Designing a minibinder against antirestriction protein

The target is antirestriction protein from Enterobacterales.

Target sequence: MNTATPDFQPARILDGYVRLRFLPALFGDDFFRAEYNVYLYADRYLEGYDGAVWDFAQLPDSGGFMKPATDESWRFVNPNNGSDMTVSSEAAGIIITALVLNHRSWMYDRHDEEELCRHYCLRHRQLMAYTETHPEAAAIFRALD

Starting binder sequence: GVEELIEFLVEKQKKDFGVTSEEDYKLIKYIAKPIVKALREDYGMTTKEEVEKPYKKWARNVLGIN

The predicted pose of the binder on its target:
Amino acid sequence: MNTATPDFQPARILDGYVRLRFLPALFGDDFFRAEYNVYLYADRYLEGYDGAVWDFAQLPDSGGFMKPATDESWRFVNPNNGSDMTVSSEAAGIIITALVLNHRSWMYDRHDEEELCRHYCLRHRQLMAYTETHPEAAAIFRALD
Amino acid sequence: GVEELIEFLVEKQKKDFGVTSEEDYKLIKYIAKPIVKALREDYGMTTKEEVEKPYKKWARNVLGIN
């Protein structure tokens, strides 16, 4: 059931064998490379990141994001847009996933991969919709600006 | 070839992680193909020995069993 409300409705953390379905569904046939992009972006933008276990968070509309599987906060730093902020692991995950989804959508647009581009744009739109009611929405949207 | 590597990884997944249904088997085969392609294209990995370790590491991480 995918019902919009004024209250925040947190994503569901997947457990068990269904996790194998998550990455191909979130991304596409390129999921192995896209997953690697997530780790590279975490390494680039999260201060002190040295690897982590990652959760797979599923949205009610079949979108999703990856996040570090901790309760820790992270300093997110991106000189290109002037971001320097402390965010939860969930917010960090949303930011990193959104950056990868956006990057790959542009890559596929440039290479005339229309179907993959459309898929990545949909996943990005779904994640941004989830973010609109998130407790850290302001920080997330500023990080992505 | 590529198909041989895919079938190897499918058998490895069955052995190491347990595959109980035809739907799971089809999913694993579907997953293995893009992974083998990426390992070959991005890292030059073309042998069973070369693909087994990164596949197992990926599968354990995704399944949450380490």

All structures and binding effects described here come from computational prediction, not from laboratory measurement.

Problem: The binder's Leu27, in its second helix, rests against the target's Leu20 and Arg21. What does L27F do to predicted binding?

Solution: The variant comes out ahead in the prediction and becomes the baseline. Phe27 keeps both partners and also reaches the target's Pro24, so the broader ring probably covers more nonpolar surface. The binder's Phe17 gains packing on the target's Tyr17 and Leu20, and its Asp24 hydrogen-bonds to Tyr17, though its Val62 and Leu63 give up some contacts.

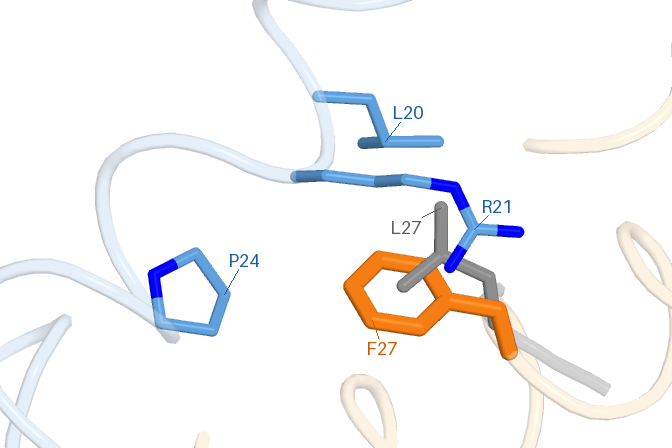
L27F, with the old side chain in gray, the new one in orange and the target's Leu20, Arg21 and Pro24 in blue. Here and below, any dashes link polar atoms that lie close in one sampled model; only those that persist from model to model count as bonds in the text.

Problem: On the same helix, the binder's Ile31 touches the target's Leu20, Pro24 and Phe31. How does I31V compare with the baseline?

Solution: It ranks worse and is dropped. Valine, one carbon smaller, still meets Pro24 and Phe31 but misses Leu20. The contacts recently gained by the binder's Phe17 and Asp24 also vanish, while its Val62 and Leu63 recover some packing. This hydrophobic patch seems to need isoleucine's reach.

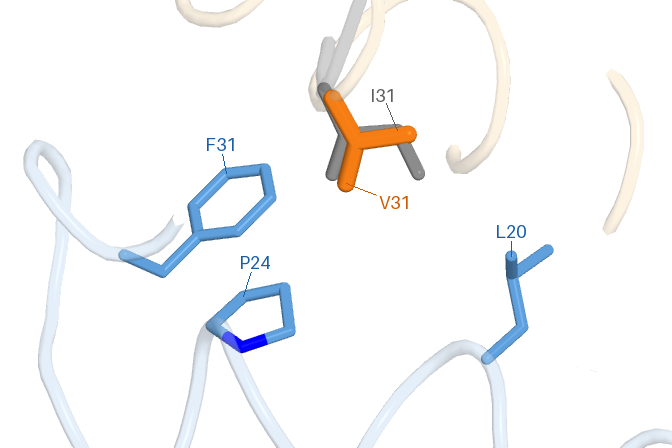
I31V beside the target's Leu20, Pro24 and Phe31.

Problem: Trp58, in the binder's third helix, lies against the target's Phe31 and Phe32 and hydrogen-bonds to its Glu35. What follows from W58F?

Solution: The prediction is about level, so Trp58 stays. Phe58 keeps the aromatic packing but cannot donate a hydrogen bond, and the binder's Asn61 bonds to Glu35 instead. That exchange may cushion the change, despite some lost packing on the target's Tyr17 and Leu20.

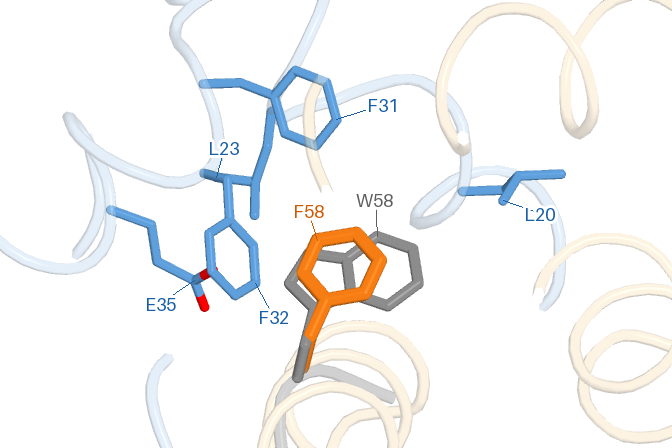
W58F among the target's Leu20, Leu23, Phe31, Phe32 and Glu35.

Problem: Asn66, at the binder's C-terminus, only grazes the target's Val53. Does the negative charge of N66D matter?

Solution: The variant ranks about the same and is not kept. Asp66 is just as loosely associated with Val53, and its charge apparently finds no partner.

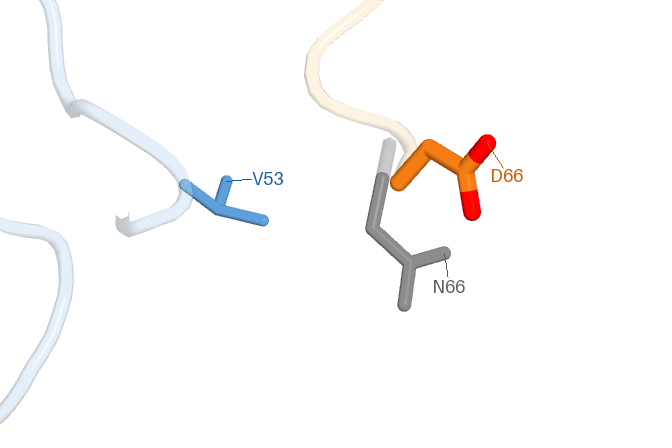
N66D near the target's Val53.

Problem: Leu39, in the binder's second helix, sits against the target's Phe32. What happens with L39G?

Solution: This is a far poorer predicted binder, with no reliable placement on the target, and Leu39 is retained. Glycine removes the side chain that covered Phe32 and also tends to destabilize helices. Either effect could be responsible.

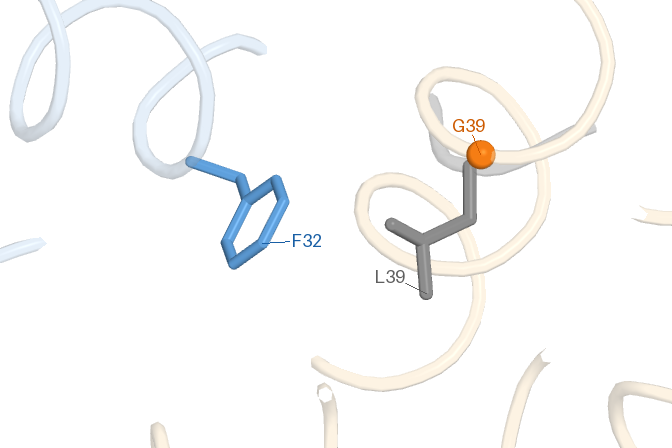
L39G with the target's Phe32.

Problem: Pro34, within the binder's second helix, touches the target's Phe31. How does P34N fare?

Solution: The substitution is predicted to boost binding and joins L27F in the baseline. Asn34 keeps the Phe31 contact and adds the target's Asp29, a loop residue that the binder's Tyr30 now also leans on. A polar amide plausibly suits this acidic neighbor, and replacing proline restores a backbone NH that may steady the helix.

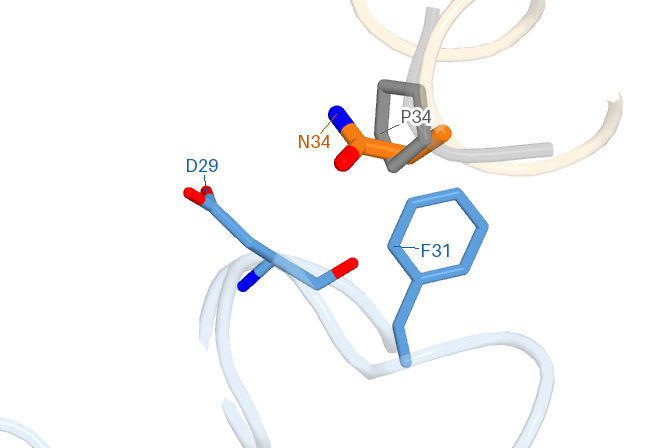
P34N next to the target's Asp29 and Phe31.

Problem: The binder's Ile35, also in the second helix, nestles against the target's Phe31 and Phe32. What is the effect of I35W?

Solution: It falls far behind in the prediction and is discarded. No trustworthy bound arrangement emerges, so there are no new contacts to inspect. The likeliest explanation is that tryptophan is too bulky for a space isoleucine already fills.

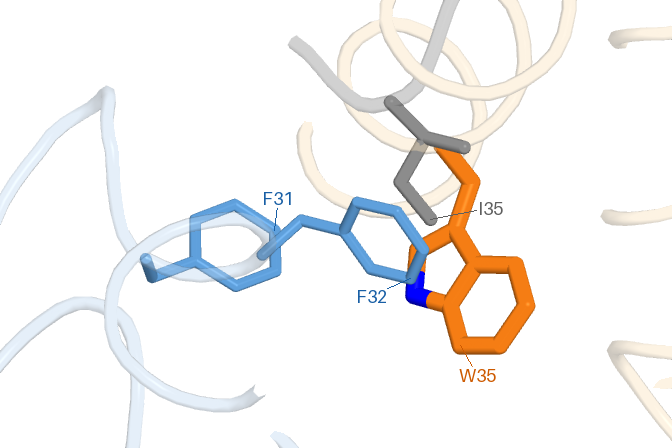
I35W with the target's Phe31 and Phe32.

Problem: Glu23, in the binder's second helix, has only glancing contact with the target's Arg21. Where does E23Q rank?

Solution: About even with the baseline, which keeps Glu23. Gln23 is equally peripheral, suggesting that the negative charge contributes little here, even with an arginine nearby.

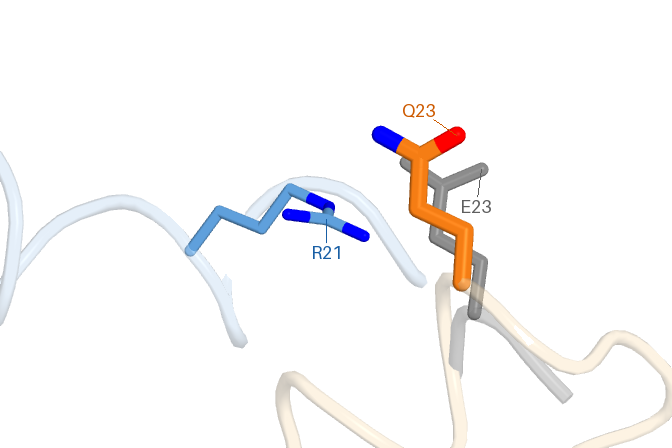
E23Q near the target's Arg21.

Problem: Asn61, in the binder's third helix, touches and hydrogen-bonds to the target's Tyr39, and also makes a backbone hydrogen bond with its Arg19. What does N61W bring?

Solution: The substitution is expected to hurt and is set aside. Trp61 lies against the target's Tyr39 and Trp54, but the hydrogen bonds are gone. Added aromatic contact apparently does not repay the loss of those polar links.

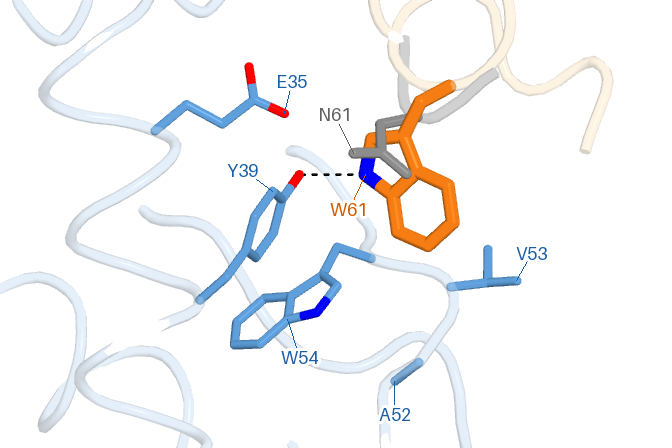
N61W among the target's Glu35, Tyr39, Ala52, Val53 and Trp54.

Problem: Ile28, in the binder's second helix, just brushes the target's Leu20. Does I28L alter the prediction?

Solution: Hardly, and Ile28 remains. Leu28 also only skims Leu20, while the binder's Val19 picks up contact with the target's Tyr17. These equally sized hydrophobic side chains seem interchangeable here.

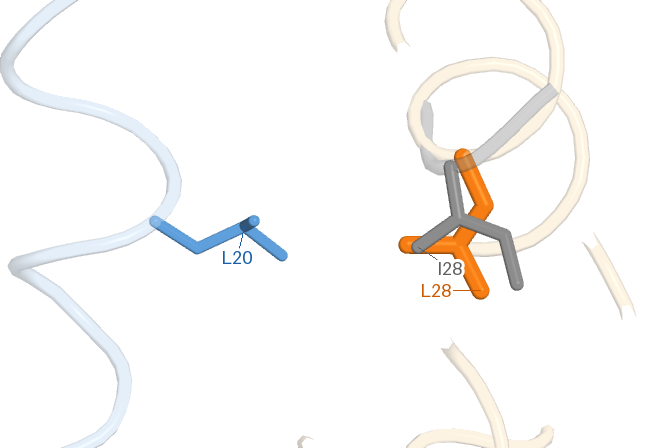
I28L near the target's Leu20.

Problem: Gly64, in the binder's C-terminal loop, makes faint contact with the target's Arg19 and Val53. How does G64E perform?

Solution: The variant is a poorer predicted binder, so glycine stays. Glu64 rests on Arg19 and forms a salt bridge with it, but also comes close to the target's negatively charged Asp55. That repulsion may outweigh the attraction, and the loop may also depend on backbone angles that glycine adopts most easily.

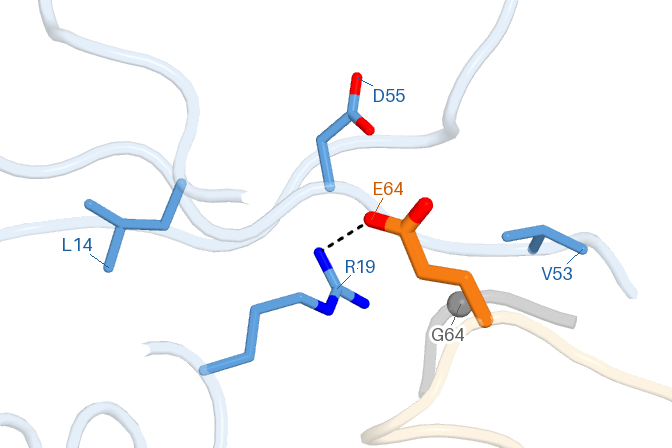
G64E among the target's Leu14, Arg19, Val53 and Asp55.

Problem: Tyr30, in the binder's second helix, lies across the target's Pro24 and Asp29 and hydrogen-bonds to the latter. What comes of Y30L?

Solution: It is predicted to diminish binding greatly and is rejected. Leu30 loses Pro24 and the hydrogen bond and scarcely reaches Asp29, while the binder's Trp58 loses touch with the target's Leu20. Tyrosine probably suits this spot by offering both a ring for the proline and a hydroxyl for the carboxylate.

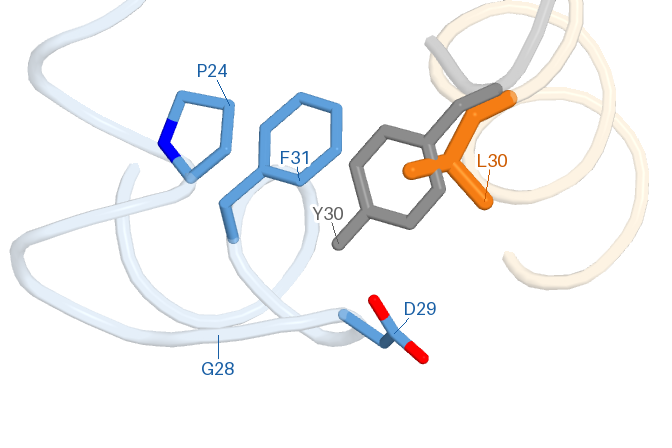
Y30L beside the target's Pro24, Gly28, Asp29 and Phe31.

Problem: In the current baseline, the binder's Trp58 contacts the target's Leu20, Phe31 and Phe32 and hydrogen-bonds to its Glu35. What about W58Y?

Solution: This variant ranks better, and W58Y is carried forward with L27F and P34N. Tyr58 keeps Phe31 and Phe32 but gives up Leu20 and the hydrogen bond. The binder's Asn61 now bonds to Glu35 and its Ile28 settles against Leu20, while its Ala38 and Val62 lose some packing.

Phenylalanine, tried on an earlier baseline, also kept the aromatic contacts and brought the Asn61 bond, yet gave no gain. The contacts therefore do not clearly explain tyrosine's advantage.

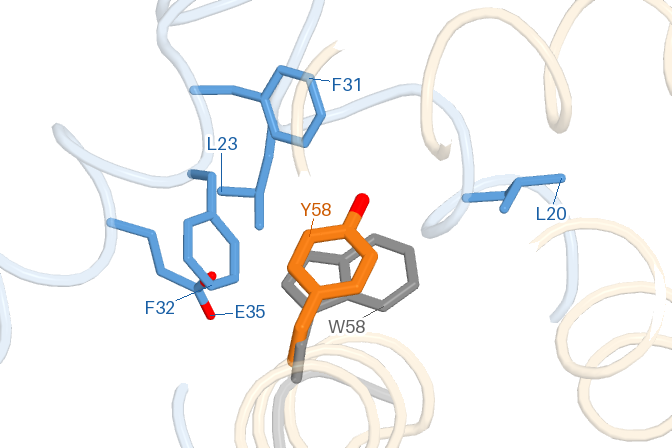
W58Y among the target's Leu20, Leu23, Phe31, Phe32 and Glu35.

Problem: Val19, in a binder loop, lightly touches the target's Tyr17. What does V19I change?

Solution: Predicted binding is essentially unchanged, and Val19 stays. The larger Ile19 does pack against Tyr17, but this extra contact, probably at the rim of the interface, seems to count for little.

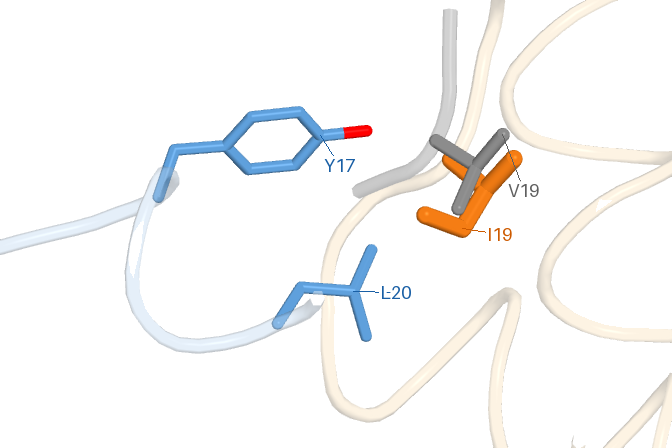
V19I near the target's Tyr17 and Leu20.

Problem: Leu63, in the binder's third helix, makes only marginal contact with the target's Arg19. How does L63K compare?

Solution: It ranks far worse and is not adopted. Lys63 still only grazes Arg19, but the whole binder shifts. Its Tyr30 and Asn34 lose their packing on the target's Asp29, and its Ile35 leaves the target's Phe31, which Tyr30 now touches. Its Tyr43 and Pro54 meet the target's Tyr36.

Leu63 may support the binder's own hydrophobic core, or a positive charge may be unwelcome near Arg19. The residue's direct contacts alone do not account for so large an effect.

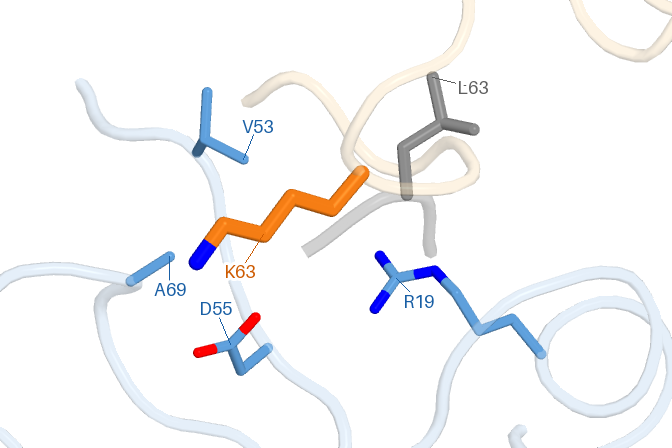
L63K, with the old binder laid onto the new pose, near the target's Arg19, Val53, Asp55 and Ala69.

Problem: Ile65, in the binder's C-terminal loop, sits at the fringe of the target's Val53. What is the result of I65L?

Solution: The variant comes out neither ahead nor behind in the prediction, so Ile65 is kept. Leu65 remains just as loosely in contact, and the branching of this side chain appears unimportant.

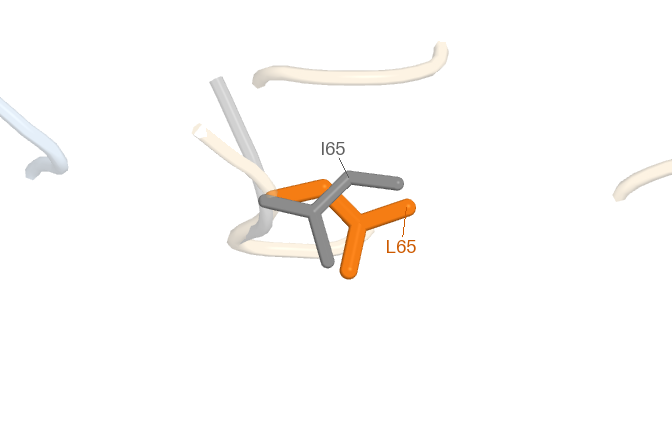
I65L, with no target residue close enough to be drawn.

The best design overall combines L27F+P34N+W58Y. It is a far better predicted binder than the starting design, and its interface is modelled with confidence.

Final binder sequence: GVEELIEFLVEKQKKDFGVTSEEDYKFIKYIAKNIVKALREDYGMTTKEEVEKPYKKYARNVLGIN

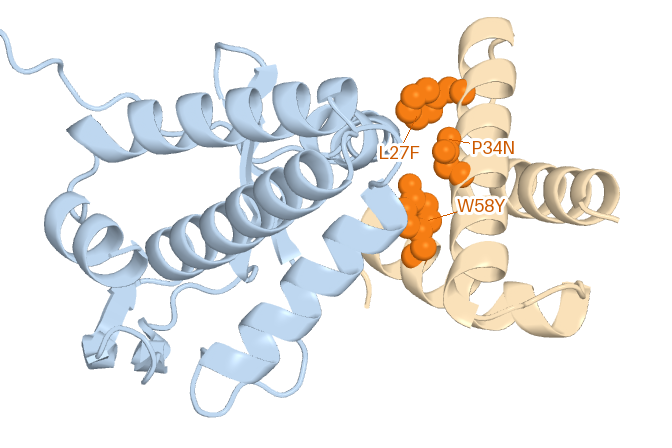
The whole final complex, with the target in pale blue, the binder in pale orange and the side chains that differ from the start as orange spheres.

The predictions favor a binder that closely covers the target's helical hydrophobic surface at Leu20, Pro24, Phe31 and Phe32. The binder's second helix does most of this, with an aromatic ring at position 27, isoleucine at 31 and 35, and leucine at 39. Its third helix adds an aromatic ring at 58, where tyrosine does best among those tried.

Around that surface, the predictions favor well-placed polar groups on the binder: Tyr30 and Asn34 against the target's Asp29, and Asn61 hydrogen-bonding to the target's Arg19, Glu35 and Tyr39. The modelled complex also has salt bridges from the binder's Asp24 to the target's Arg21, and from its Glu41 and Asp42 to the target's Arg33, though no variant tests them.

Conservative substitutions at binder positions 19, 23, 28, 65 and 66 make little predicted difference. The changes the predictions argue against are shrinking positions 31 or 39, putting tryptophan at 35 or 61, trading Tyr30 for leucine, and placing lysine at 63 or glutamate at 64.